The surface of the tegument protein covered by this nanobody was built from several strands, their neighbouring loops and a short stretch of helix. It presented aromatic rings, methionines, acidic side chains and exposed backbone.

Target sequence: MTEIEKLDAMLTELHVNHDLHRRFPEMDKDFSDKDWGWQVTVNDKNFGGNWDAICGYGSYGFKQGLLEVMGNIRDDNGVEGWLTAEQVVEIARKAGQQT

Starting nanobody: QVQLQESGGGLVQAGGSLRLSCAASGNFFSDNIMGWYRQAPGKERELVASIFPTGATLYADSVKGRFTISRDNAKNTVYLQMNSLKPEDTAVYYCAAVGRYGGSVSVPTEETVDYWGQGTQVTVSS

Here is the predicted structure of the unmutated complex.
Amino acid sequence: MTEIEKLDAMLTELHVNHDLHRRFPEMDKDFSDKDWGWQVTVNDKNFGGNWDAICGYGSYGFKQGLLEVMGNIRDDNGVEGWLTAEQVVEIARKAGQQT
Amino acid sequence: QVQLQESGGGLVQAGGSLRLSCAASGNFFSDNIMGWYRQAPGKERELVASIFPTGATLYADSVKGRFTISRDNAKNTVYLQMNSLKPEDTAVYYCAAVGRYGGSVSVPTEETVDYWGQGTQVTVSS
């Protein structure tokens, strides 16, 4: 399983409101020589609020199959990369506990 | 808030070169997808080149091999080196910041651009 697939499975098991979809569907056509990959979007007040994770061309950690996250699970609303699915879930769980 | 300021445009002979610069204010420049767009008279604005925070790049087919996008995160600056210029490259060139925001993120298009520069004119004479 890829890290984004692991994340999708973990969020499903935890009953977190989320969606898994192609990161840039139109780029799959227009720039088909690049792997744009998948995105998970999360909207769940009990699990870090609004955030997303990606793994695809141009993302932090893409070459290692690792995830990049952005959104409310970041204290500074910045970007963090090179994360495993387990690390992403732990970050989001801690963000949900503090609010 | 990001503010973008282009420079380096002007008049140049066909076959010549220009280097555009775009200075950005703000602390989040290094995590944004940066790009250059252009609009010729009577045409829609089109993507010329994009550069991701990782250094990965994209180019429109019409400029591949002639234009090079780069970024200097220490200076919050994006560059567009334009070589072998053609009259068809005549346009207003815009610096753009395409953010990665929560929710659905589509292609680096006009719809996904969060911040635009004022534009700089490039005129290529034959």

All structures and outcomes described here were predicted by computation, and none was measured. Residues are numbered sequentially along each chain, not by an antibody scheme. Each variant was made from, and compared with, the best design so far, called the template.

The first swap, Ser106Glu, replaced a CDR3 serine that only grazed target Phe24. Given this swap, the variant was expected to fall short of the template in binding. The glutamate made no better contact, and binder Gly103 lost its backbone hydrogen bond to target Gln39, suggesting an unsettled loop.

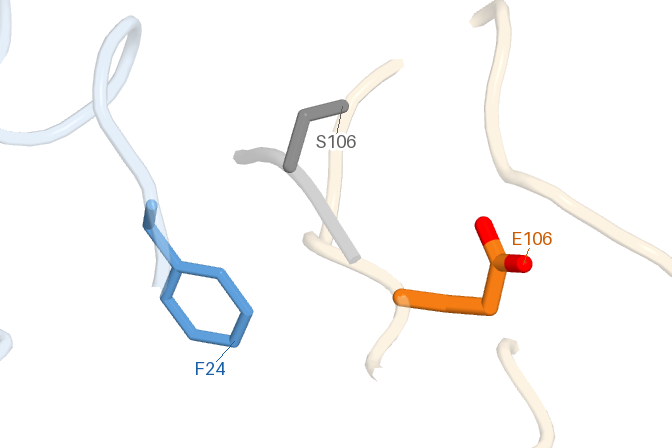
Ser106Glu beside target Phe24, with the old side chain gray, the new one orange and the target blue. Only one of the repeated predictions is pictured each time, with dashes for its possible hydrogen bonds; the text counts only contacts that most of the models share.

Phe52Tyr added a hydroxyl to a CDR2 ring that rested against target Trp36 and Gly58. When introduced, it was predicted to impair binding severely. No reliable bound arrangement emerged, so poor accommodation of the hydroxyl was only a conjecture.

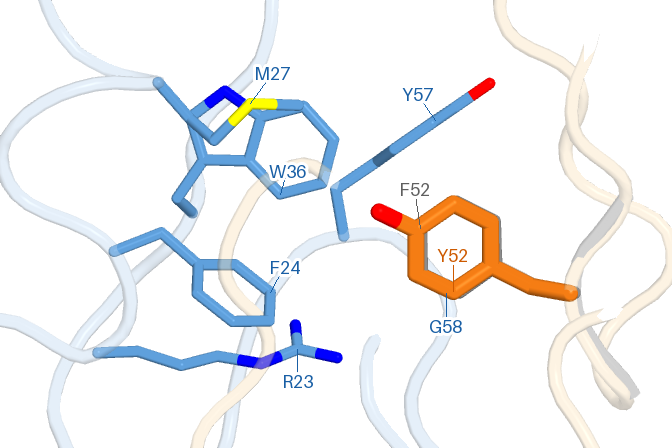
Phe52Tyr laid onto the earlier pose, near target Phe24, Trp36 and Gly58.

Leu58Val shortened a CDR2 side chain lying against target Phe31, Lys34 and Trp36. The computed consequence was weaker binding. This variant could not be placed with confidence, but valine may have lacked the reach to cover those rings.

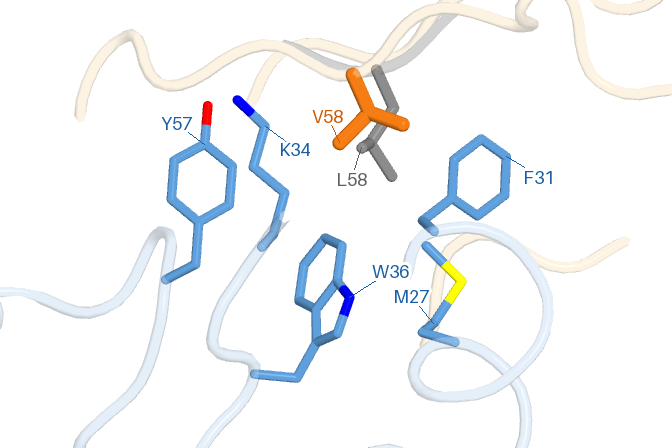
Leu58Val with target Phe31, Lys34 and Trp36.

Tyr101Lys/Val105Tyr altered CDR3, where the tyrosine had brushed target Asp52 and Met70 and the valine had leaned on target Phe24. Carrying both swaps, the binder formed a stronger predicted interaction and became the template. Lys101 found no lasting partner, while Tyr105 lay against target Ile54. Binder Phe52 reached target Tyr57, and a backbone hydrogen bond from binder Ser104 to target Asp52 replaced that of Gly103. The loop may have settled better, although neither swap could be credited alone.

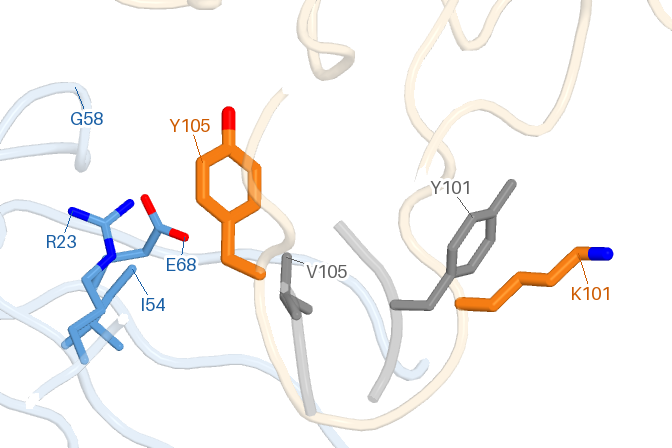
Tyr101Lys/Val105Tyr with target Arg23, Ile54 and Glu68.

Asp31Leu/Tyr105Leu replaced a CDR1 aspartate hydrogen-bonded to target Tyr60, along with the tyrosine on target Ile54. The variant was dropped, being predicted to bind worse. The leucines merely skimmed target Val79 and Phe24, respectively, and binder Phe52 and Pro53 parted from target Tyr57 and Tyr60. Specific contacts had apparently been traded for loose ones, with the share of each swap unresolved.

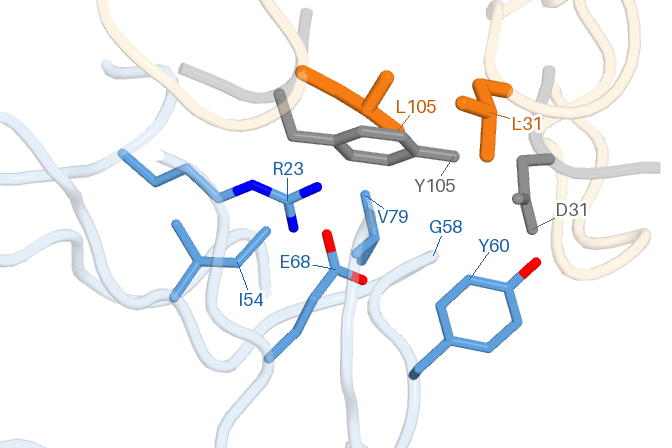
Asp31Leu/Tyr105Leu with target Ile54, Tyr60 and Val79.

Val107Pro changed a CDR3 valine nestled against target Phe24, Met27 and Trp36. Given this swap, the variant was expected to bind about as well as the template, which was retained. Proline exchanged target Trp36 for Glu26, while binder Asp31 and Pro53 lost their hold on target Tyr60, and binder Phe52 on target Tyr57. These losses may have offset any local benefit.

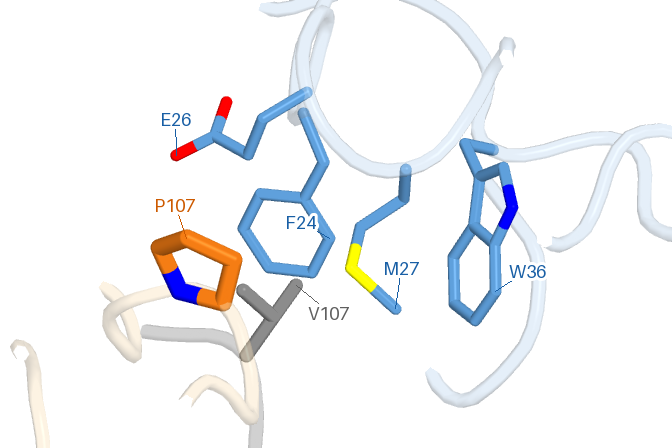
Val107Pro with target Phe24, Glu26, Met27 and Trp36.

Thr54Asn replaced a CDR2 threonine that hydrogen-bonded to the backbone of target Gly58 and touched target Tyr60. Once introduced, it impaired modelled binding. Asparagine touched both residues but bonded to the backbone of target Ser59 instead, and binder Phe52 left target Tyr57. Although binder Arg100 gained a salt bridge to target Asp52, threonine's short, hydroxyl-bearing side chain probably fitted this loop better.

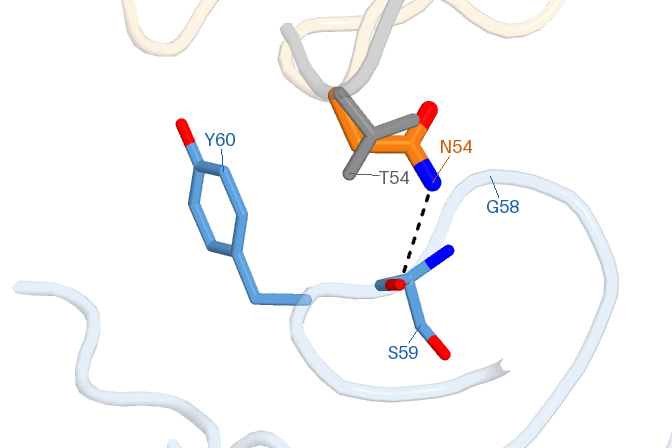
Thr54Asn with target Gly58, Ser59 and Tyr60.

Gly102Ile placed a side chain at a CDR3 position that had no persistent contact. Its predicted consequence was improved binding, and the variant became the template. Isoleucine settled against target Asn50, Trp51, Met70 and Gly71, while target Asp52 lost its bond to binder Ser104 and paired with binder Arg100. Burial of previously unused surface was the likely benefit.

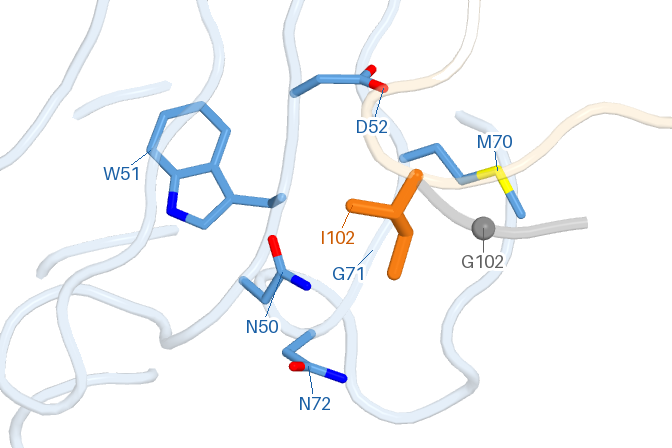
Gly102Ile with target Asn50, Trp51, Met70 and Gly71.

Val107Pro was then made in this template, where the valine touched target Phe24 and Met27. Carrying proline, the binder formed a stronger computed interaction, and the swap was carried forward. Proline kept both contacts and added target Glu26, while binder Tyr105 moved from target Arg23 and Phe24 to lie against and hydrogen-bond with target His21. Since the same swap had earlier been neutral, the value of proline's rigidity probably depended on the surrounding loop, now containing Ile102.

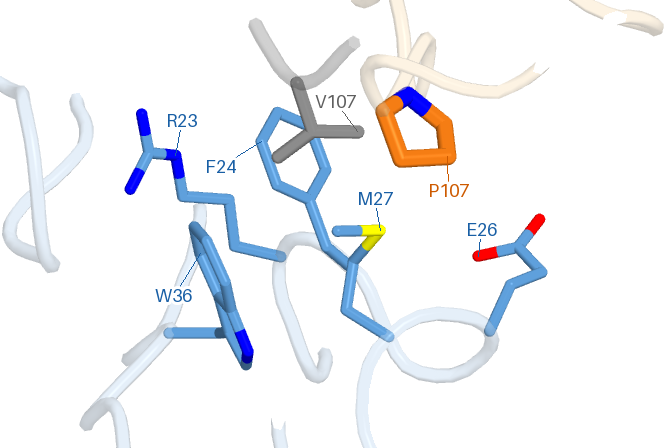
Val107Pro with target Arg23, Phe24, Glu26 and Met27.

Phe52Tyr also recurred, with the phenylalanine now against target Phe24, Trp36 and Gly58. The variant was set aside, with weaker predicted binding. Tyrosine kept the latter two contacts but lost Phe24, and binder Tyr105 lost its hydrogen bond to target His21. The hydroxyl gained no partner, so the cost of burying it could explain both results at this position.

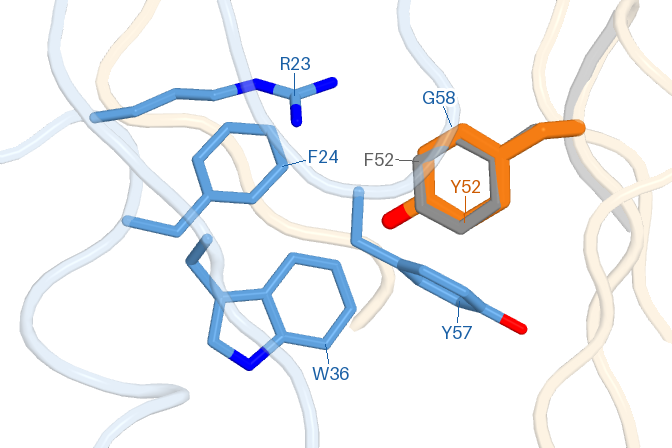
Phe52Tyr with target Phe24, Trp36 and Gly58.

Arg100Met replaced a CDR3 arginine that formed salt bridges with target Asp52 and Glu68 and lay along target Met70. In this binder, the swap was predicted to impair binding. Methionine preserved only the Met70 contact, implying that nonpolar packing could not substitute for a positive charge facing the acidic pair.

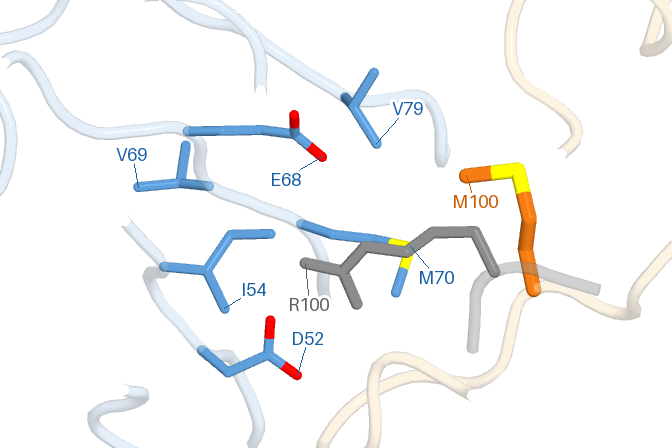
Arg100Met with target Asp52, Glu68 and Met70.

Thr54Val put a methyl in place of the hydroxyl of a threonine that lined target Gly58, Ser59 and Tyr60 and bonded to the Gly58 backbone. The computed consequence was poorer binding. Valine still touched Gly58 and Tyr60 but made no hydrogen bond, and binder Tyr105 traded its bond to target His21 for contact with target Arg23. Because valine and threonine are similar in shape, the hydroxyl was probably what mattered.

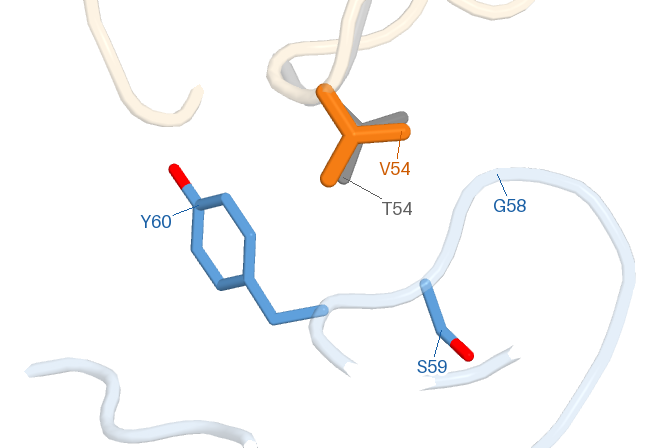
Thr54Val with target Gly58, Ser59 and Tyr60.

Tyr105Gln removed a CDR3 ring that rested on target His21 and Gln39 and hydrogen-bonded to the histidine. Carrying glutamine, the binder made a stronger predicted interaction and became the template. Gln105 hydrogen-bonded to target Arg23 and lay against target Phe24. Binder Ile102 exchanged target Trp51 for Asn77, and binder Gly103 lost a backbone bond to target Asp52. The slender, flexible amide may have combined bonding and packing more comfortably than the ring.

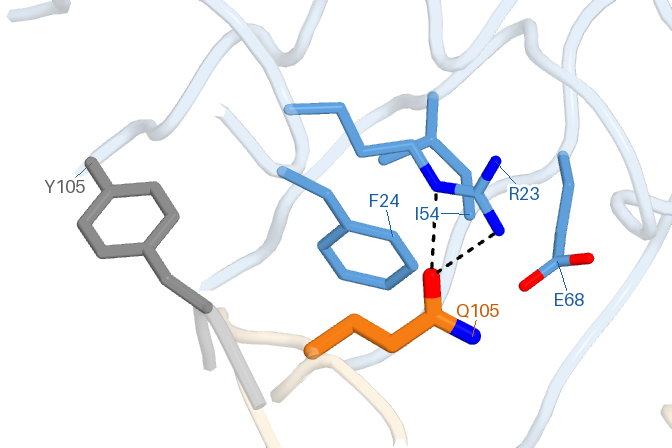
Tyr105Gln with target Arg23 and Phe24.

Pro107Phe replaced the proline seated on target Phe24, Glu26 and Met27. This variant was dropped, as its modelled binding was weaker. Phenylalanine still touched Phe24 and Met27, and its backbone bonded to Glu26, but binder Pro108 left target Met27. With contacts also gained elsewhere, the interface did not plainly explain the result; lost rigidity was one possibility.

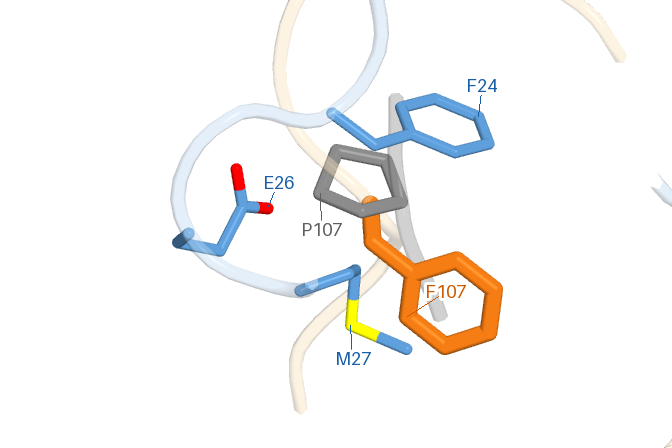
Pro107Phe with target Phe24, Glu26 and Met27.

Ile102Gln exchanged the isoleucine covering target Asn50, Gly71 and Asn77 for a polar residue. Given this swap, the variant was expected to bind less well than the template. Glutamine held no stable contact, though binder Arg100 reached target Val79. Despite its asparagines, this patch seemed to prefer nonpolar bulk.

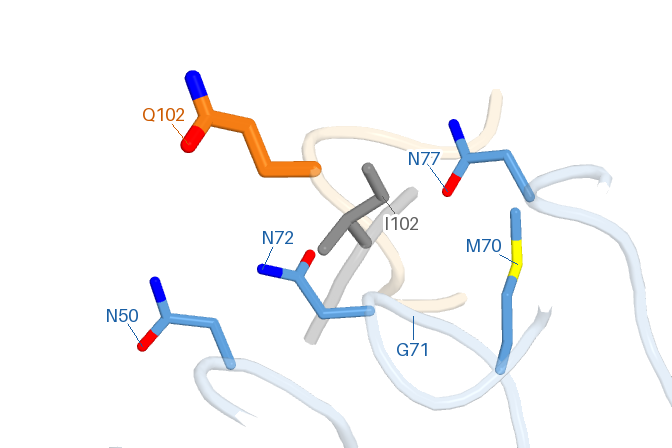
Ile102Gln with target Asn50, Gly71 and Asn77.

Thr57Ile/Arg100Leu changed a CDR2 threonine whose backbone bonded to target Tyr57, and the arginine paired with target Asp52 and Glu68. Introduced together, the swaps were predicted to impair binding greatly. Ile57 kept the backbone bond, Leu100 still touched target Met70, and binder Gln105 gained a hydrogen bond to target Glu68, but the salt bridges vanished. The lost charge probably contributed, as with Arg100Met, although a cost from Ile57 could not be excluded.

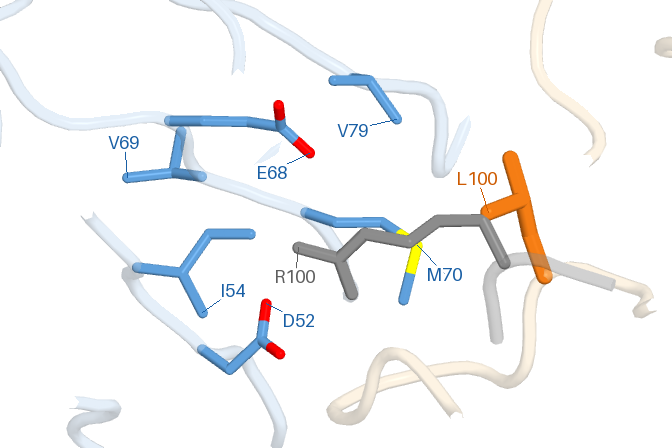
Arg100Leu with target Asp52, Glu68 and Met70.

The best design overall carried Tyr101Lys/Gly102Ile/Val105Gln/Val107Pro, all in CDR3. Its interface was modelled with confidence, and it was predicted to bind far better than the starting nanobody.

Final sequence: QVQLQESGGGLVQAGGSLRLSCAASGNFFSDNIMGWYRQAPGKERELVASIFPTGATLYADSVKGRFTISRDNAKNTVYLQMNSLKPEDTAVYYCAAVGRKIGSQSPPTEETVDYWGQGTQVTVSS

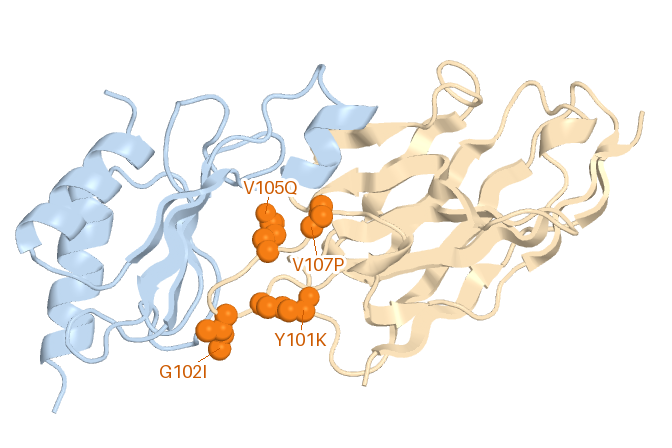
The final complex, with the target pale blue, the binder pale orange and the side chains that differ from the start as orange spheres.

Against this target, the predictions favored a binder that kept its CDR2 contacts: Phe52 and Leu58 against the aromatic surface around target Trp36, the Thr54 hydroxyl on the backbone of target Gly58, and the backbone of position 57 bonded to target Tyr57. In CDR3 they favored arginine at 100 facing target Asp52 and Glu68, nonpolar isoleucine at 102, glutamine at 105 beside target Arg23 and Phe24, and, once Ile102 was present, proline at 107. Binder Asp31, bonded to target Tyr60, and binder Lys101 were retained, though neither was tested alone. The changes to avoid were adding a hydroxyl at 52, shortening 58, disturbing the hydrogen bond at 54, neutralizing 100, and placing glutamine at 102, glutamate at 106 or phenylalanine at 107.